Engineer: A cysteine sits beside a phenylalanine in a loop of this otherwise largely helical site. The target is an Immunity protein 30 domain-containing protein from Bacillota, and the binder is a nanobody, numbered sequentially rather than by an antibody scheme.

The target sequence: MIKKLEEKLLQGKYTDAEKICKKMSRKDLGNMIMNIAYETESISVYSFIQYMIYKTEQLEWMELAIDVMINPLCFLEGAYSIALFHSREVLRIEKNVENLERILFFYHIPEKLVSIEEAKEIAKEILKMDPTNKVVFELNL

The starting nanobody: QLQLVESGGGLVQAGGSMRLSCAASRNIESDSVGWHRQAPGKQRELVAKIFGGYAAYADSVKGRFTISRDNTKNTVYLQMNSLKVEDTAVYYCAALDLRSYLLYWGQGTQVTVSS

Structure prediction before any mutation:
Amino acid sequence: MIKKLEEKLLQGKYTDAEKICKKMSRKDLGNMIMNIAYETESISVYSFIQYMIYKTEQLEWMELAIDVMINPLCFLEGAYSIALFHSREVLRIEKNVENLERILFFYHIPEKLVSIEEAKEIAKEILKMDPTNKVVFELNL
Amino acid sequence: QLQLVESGGGLVQAGGSMRLSCAASRNIESDSVGWHRQAPGKQRELVAKIFGGYAAYADSVKGRFTISRDNTKNTVYLQMNSLKVEDTAVYYCAALDLRSYLLYWGQGTQVTVSS
């Protein structure tokens, strides 16, 4: 199953890839996509995730895009910028502590894609919802 | 709440080998763990990353560096072979907690490659 999905992704056969994905649980699907991204390091994995975001508009696909770009595809040029883009889209749709914390990762990385000014604004919002938040404390915000 | 301690750095002749260790204060099997380096006057850069059984490398170190993990010792290693003067840097271990996306850093260990 994983090799069949990998073949379809690398060939750009996303309709066939989608059919394979529909036979799987969400947990199994996420793990399989991550494994394929690690093995191939192919941008086609991200392209398929975008295809599924476009078709379904599901947060779970947006979250998978974030994970893929932060971890297996992190060496691709622009990967963290793509992850930040999707992190902001997820936050716009569902505002909660976890999604706010995810933005702070982009402040903490050496690239500093999120400024200290924005990080402090995010921290204020986190503390309104969770006054003893571990992430805000650890980052000294 | 995660402490990372690097060790194994030092002076090595070009063409030589060196193994760095990163000992963690808790189990890091579920974390994404990477080695970064910072040469004098340069920005810190990721050189290798491991998550589960998968590893990825910067082009500059592919084929020369190997990242590995021993979960029973909560330790991640960087085996560096065929070292070049350009590999001279402070090497930092970093662990990403995938639940909170909080990134923890070690204090760094100096690697100096002499010609």

Analyst: Every structure and outcome here is computed, with nothing measured in a lab. At the start, the nanobody's framework Leu46 rests against that target pair, Cys74 and Phe75. CDR1 reaches target Asn71, CDR2 lies along the helix carrying Tyr38, and CDR3 covers the area around Phe105.

Engineer: What happens to binding with Y54V?

Analyst: It likely goes down. In CDR2, Tyr54 lies against the target's Asn35, Tyr38 and Glu39, whereas valine reaches only Tyr38. It seems too short for this stretch of helix, and the starting sequence remains the working design.

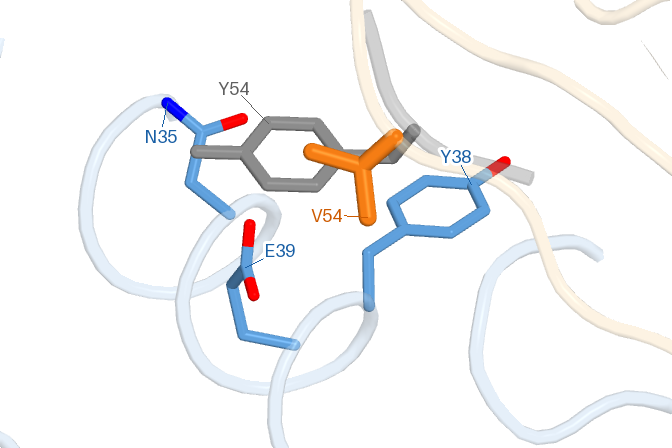
Y54V, with the old side chain in gray, the new one in orange, and target Asn35, Tyr38 and Glu39 in blue. Each close-up shows one of several predicted models, with close polar atoms joined by dashes; a bond that most other predictions lack is treated as absent in the text.

Engineer: Is L102V an improvement over the working design?

Analyst: No, it's predicted to be on par. Leu102 in CDR3 nestles against target Val135, Glu138 and Leu139, while valine only grazes Val135. Elsewhere, the binder's Trp105 gains contact with target His108, which may offset the loss. Leucine stays.

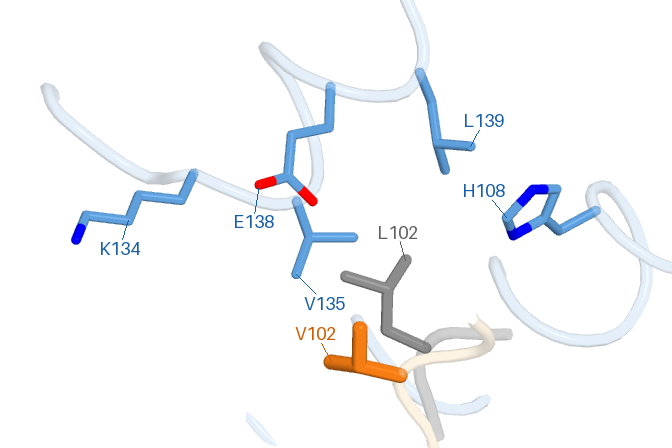
L102V beside target His108, Val135, Glu138 and Leu139.

Engineer: True or false: Y54K strengthens binding.

Analyst: True, predicted binding improves. Lysine gives up tyrosine's contact with target Asn35, still leans on Tyr38, and forms a salt bridge with Glu39. A long chain with a positive tip plausibly suits a ring next to an acid. The binder's Lys49 also gains a hydrogen bond to target Tyr80, and its Leu103 meets target Phe105. Y54K joins the working design.

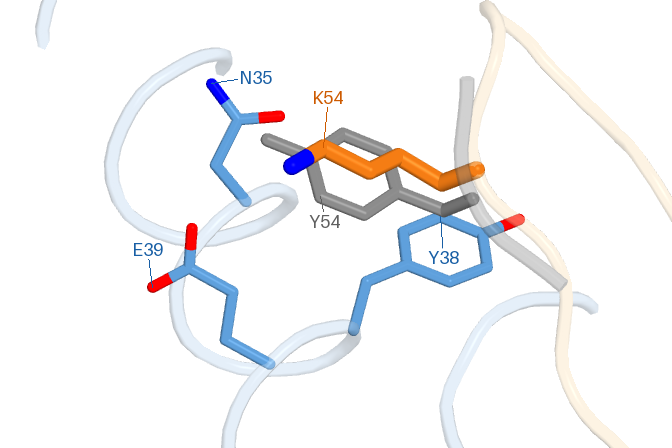
Y54K with target Asn35, Tyr38 and Glu39.

Engineer: Would F51L make the binder better?

Analyst: Probably, yes. Phe51 in CDR2 only brushes target Tyr38, whereas leucine settles against target Asn71. The smaller, more flexible side chain may fit this space better than a flat ring. F51L is carried forward alongside Y54K.

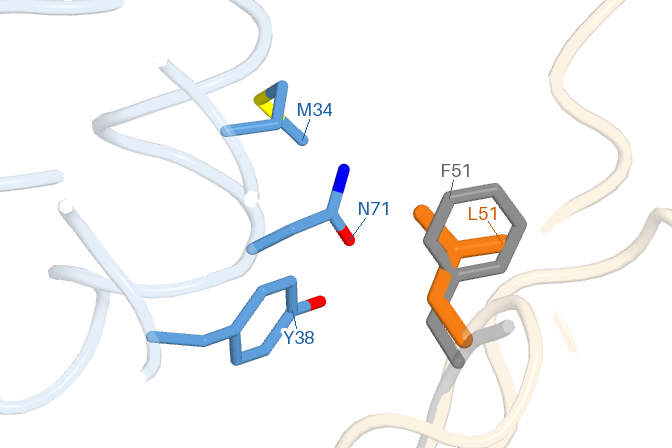
F51L among target Met34, Tyr38 and Asn71.

Engineer: What's the effect of S100T on binding?

Analyst: Neutral, as modelled. Ser100 in CDR3 skims target Glu101 and Val135. Threonine, with its extra methyl group, sits more snugly against Val135, but apparently adds too little to matter. Serine stays.

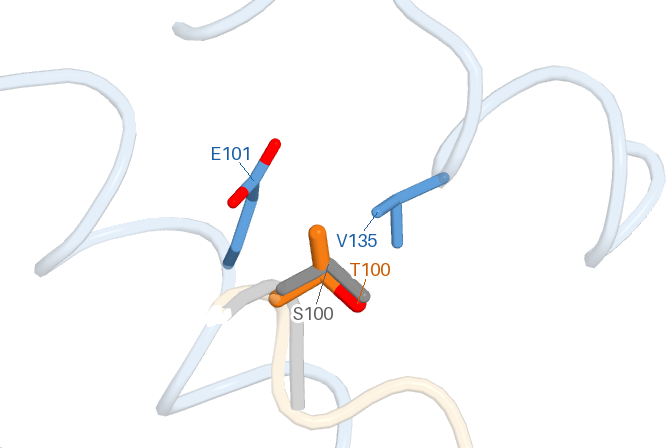
S100T near target Glu101 and Val135.

Engineer: What happens to binding if K54Y puts the tyrosine back?

Analyst: It likely drops sharply. Tyrosine lies against target Asn35 and Tyr38 and hydrogen-bonds to Asn35. In this comparison the binder's Lys54 shows only its Tyr38 contact, without the salt bridge, so the contacts don't explain the drop. Losing a positive charge near target Glu39 may contribute. Lysine is kept.

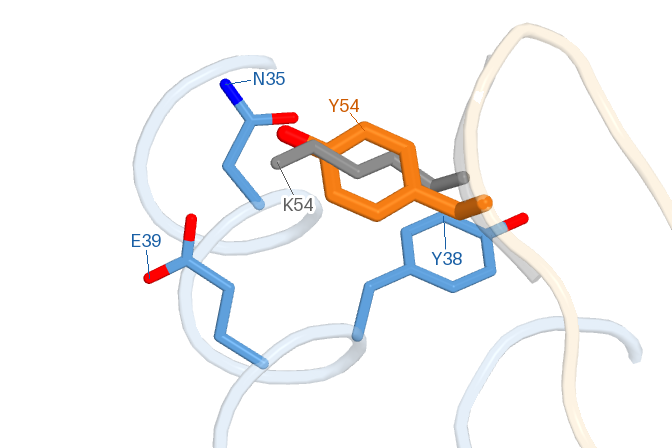
K54Y alongside target Asn35, Tyr38 and Glu39.

Engineer: Does Y101R improve on the working design?

Analyst: No, the prediction is a large step backward. Tyr101 in CDR3 rests on target Arg102 and Phe105. Arginine trades that packing for a salt bridge to target Asp67, and brings its positive charge close to Arg102. Repulsion and lost packing seem to outweigh the bridge, so tyrosine stays.

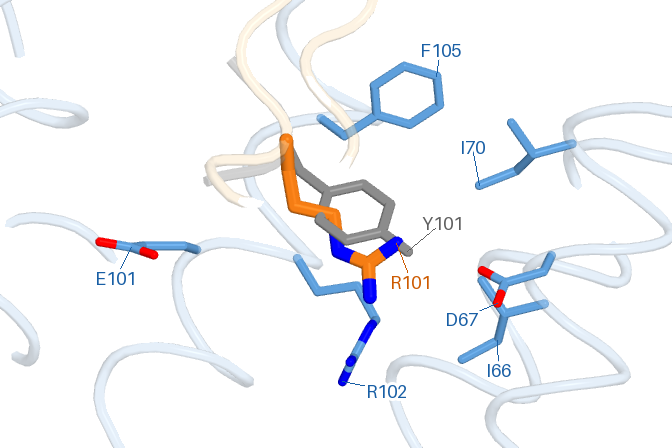
Y101R with target Asp67, Arg102, Phe105 and their neighbours.

Engineer: True or false: Y101L makes binding stronger.

Analyst: False; binding is expected to weaken. Leucine keeps tyrosine's contact with target Arg102 but loses Phe105. That suggests a hydrophobic side chain needs the breadth of a ring to cover both. The mutation is dropped.

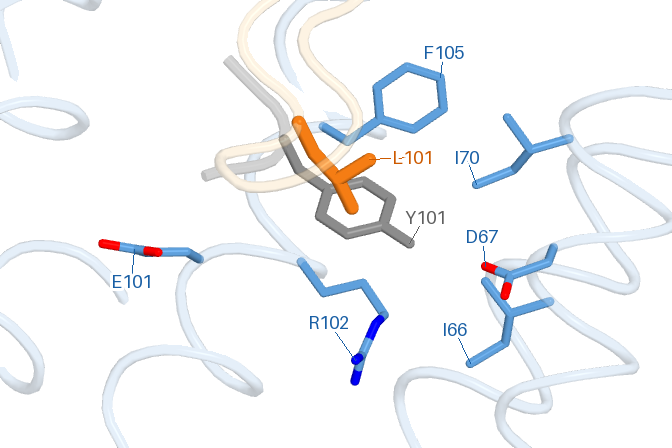
Y101L amid target residues including Ile70, Arg102 and Phe105.

Engineer: Would Y101D make a better binder?

Analyst: Probably not; it looks far worse in the prediction. Where tyrosine lies firmly on target Arg102 and Phe105, aspartate makes only glancing contact with them and with Glu101. The binder's Leu103 also loses its packing against target His108. Aspartate is probably too short, and nearby target acids may disfavor its charge. The working design is unchanged.

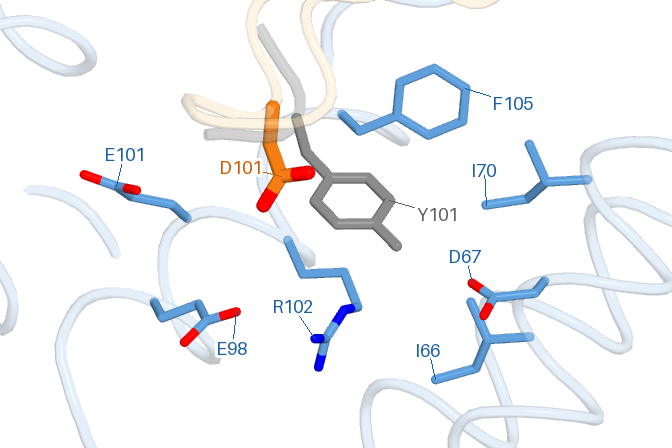
Y101D near target Asp67, Glu101, Arg102 and Phe105.

Engineer: How does S32T affect binding?

Analyst: Negatively, and the predicted loss is large. Serine and threonine at this CDR1 position both hydrogen-bond to target Asn71, but with threonine the binder's Leu51 no longer rests on that residue. The added methyl may disturb a close fit around Asn71. Ser32 stays.

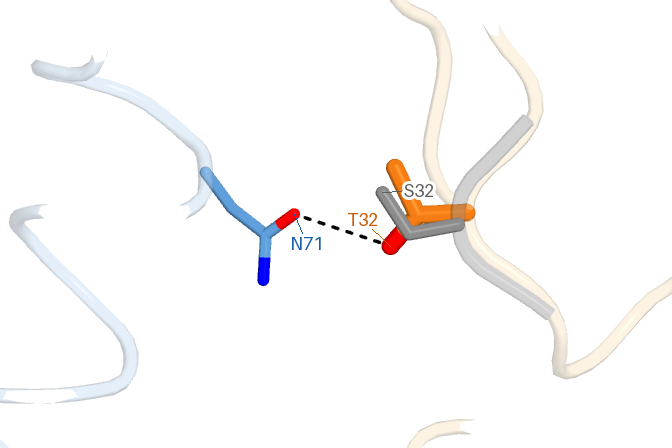
S32T next to target Asn71.

Engineer: What happens to binding with Y101W?

Analyst: It likely goes up. Tryptophan lies against target Arg102 and Phe105 just as tyrosine does, so the partners alone don't account for the gain. Its larger ring system may cover them more fully, and aromatic faces generally pair well with both arginine and phenylalanine. Y101W joins F51L and Y54K in the working design.

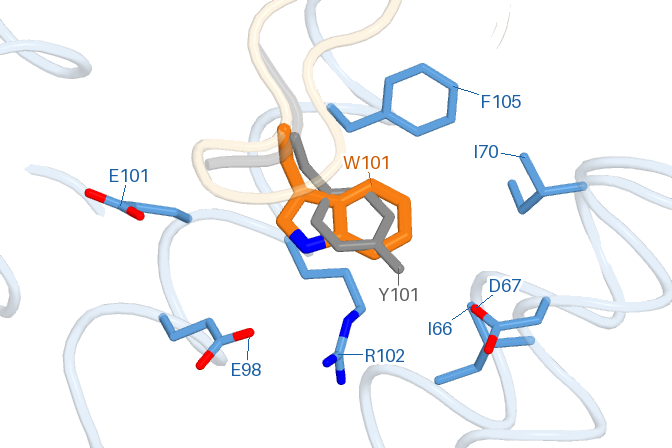
Y101W with target Arg102, Phe105 and surrounding residues.

Engineer: With that tryptophan next door, is S100T an improvement?

Analyst: No, predicted binding is again about level. Threonine replaces serine's light touch on target Glu101 and Val135 with closer packing on Val135. This time the binder's Leu103 also stops packing against target His108, which may cancel any gain. Ser100 remains.

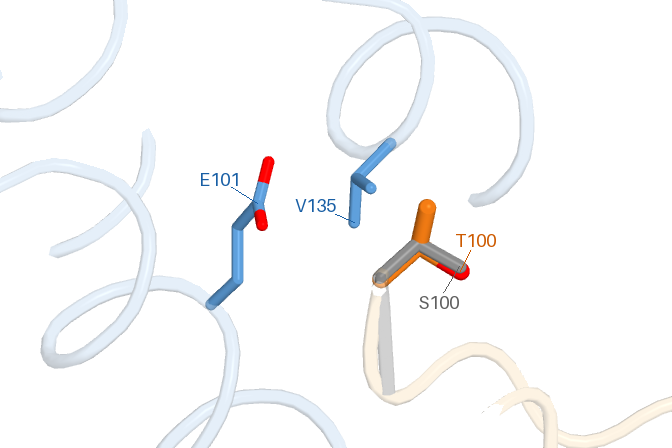
S100T beside target Glu101 and Val135.

Engineer: True or false: W101K strengthens binding.

Analyst: False; modelled binding gets much weaker. Lysine loses tryptophan's packing on target Arg102 and Phe105 and puts a positive charge near Arg102. As in the arginine round, the likely cost is a missing ring combined with repulsion. Trp101 is kept.

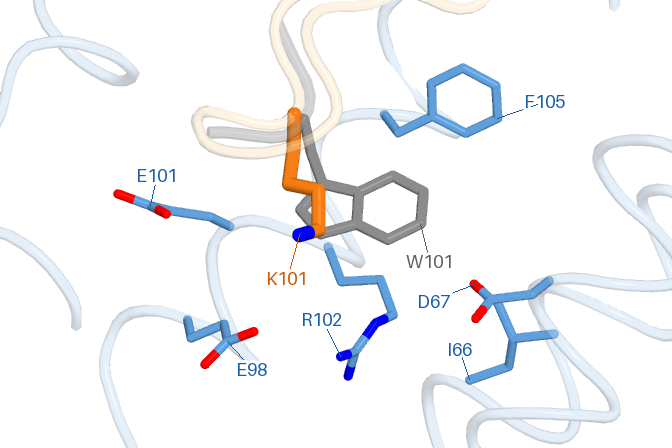
W101K among target Asp67, Glu101, Arg102 and Phe105.

Engineer: Would Y57M make the binder better?

Analyst: Probably not; the prediction looks unchanged. Tyrosine and methionine at this CDR2 position both only graze target Phe75, so there seems to be little at stake in the swap. Tyr57 stays.

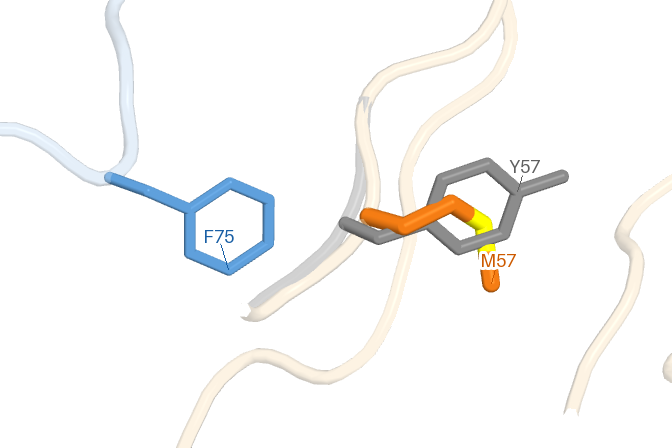
Y57M near target Phe75.

Engineer: And the effect of K54V on binding?

Analyst: Negative, by a wide predicted margin. Valine keeps the contact with target Tyr38 but cannot replace lysine's salt bridge to Glu39. Since tyrosine also falls short here, touching Tyr38 appears insufficient without the charge. Lys54 stays.

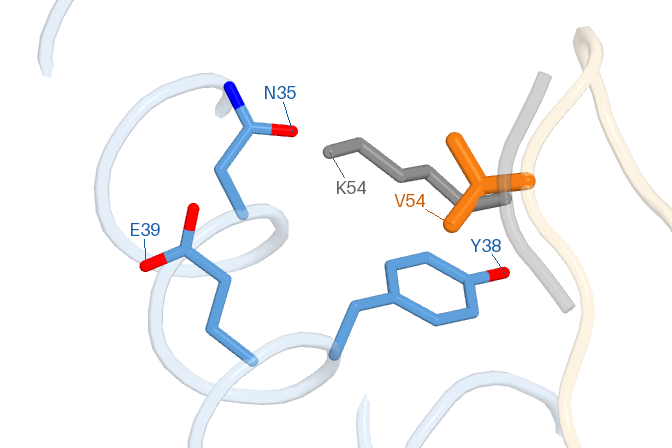
K54V with target Asn35, Tyr38 and Glu39.

Engineer: Which design comes out best overall?

Analyst: The one carrying F51L+Y54K+Y101W. It is predicted to bind far better than the start, and its interface is modelled with confidence.

Its sequence: QLQLVESGGGLVQAGGSMRLSCAASRNIESDSVGWHRQAPGKQRELVAKILGGKAAYADSVKGRFTISRDNTKNTVYLQMNSLKVEDTAVYYCAALDLRSWLLYWGQGTQVTVSS

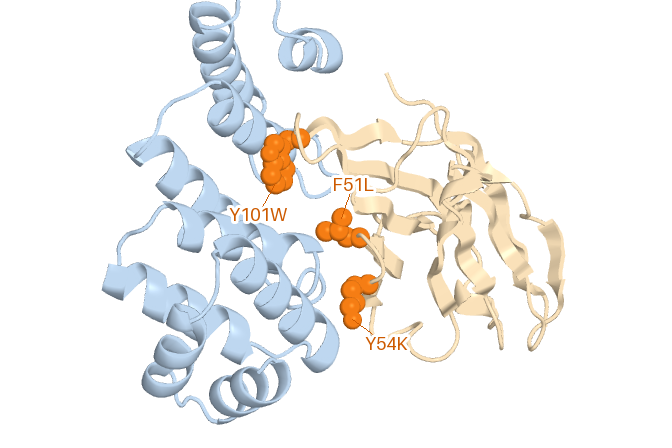
The whole final complex, with the target in pale blue, the binder in pale orange, and the side chains of F51L+Y54K+Y101W as orange spheres.

Engineer: So what does this target want from a binder?

Analyst: The predictions favor a broad aromatic side chain at binder position 101, preferably tryptophan, against target Arg102 and Phe105. At binder position 54 they favor lysine, which can lie along target Tyr38 and reach Glu39. Around target Asn71, they prefer a small hydrogen-bonding serine at binder position 32 and leucine over phenylalanine at 51.

Other contacts are present from the start, though no round tests them. The binder's Leu46, Ala56 and Ala58 cover the target loop at Cys74 and Phe75, while its Leu96, Leu103 and Trp105 line the target stretch from Phe105 to Pro110. Binder Lys49 hydrogen-bonds to the backbone of target Ile70, and binder Lys62 pairs with target Glu41.

On the binder, the predictions argue against leucine or either charge at 101, valine or tyrosine at 54, and even the extra methyl of threonine at 32. The swaps tried at 57, 100 and 102 make little predicted difference.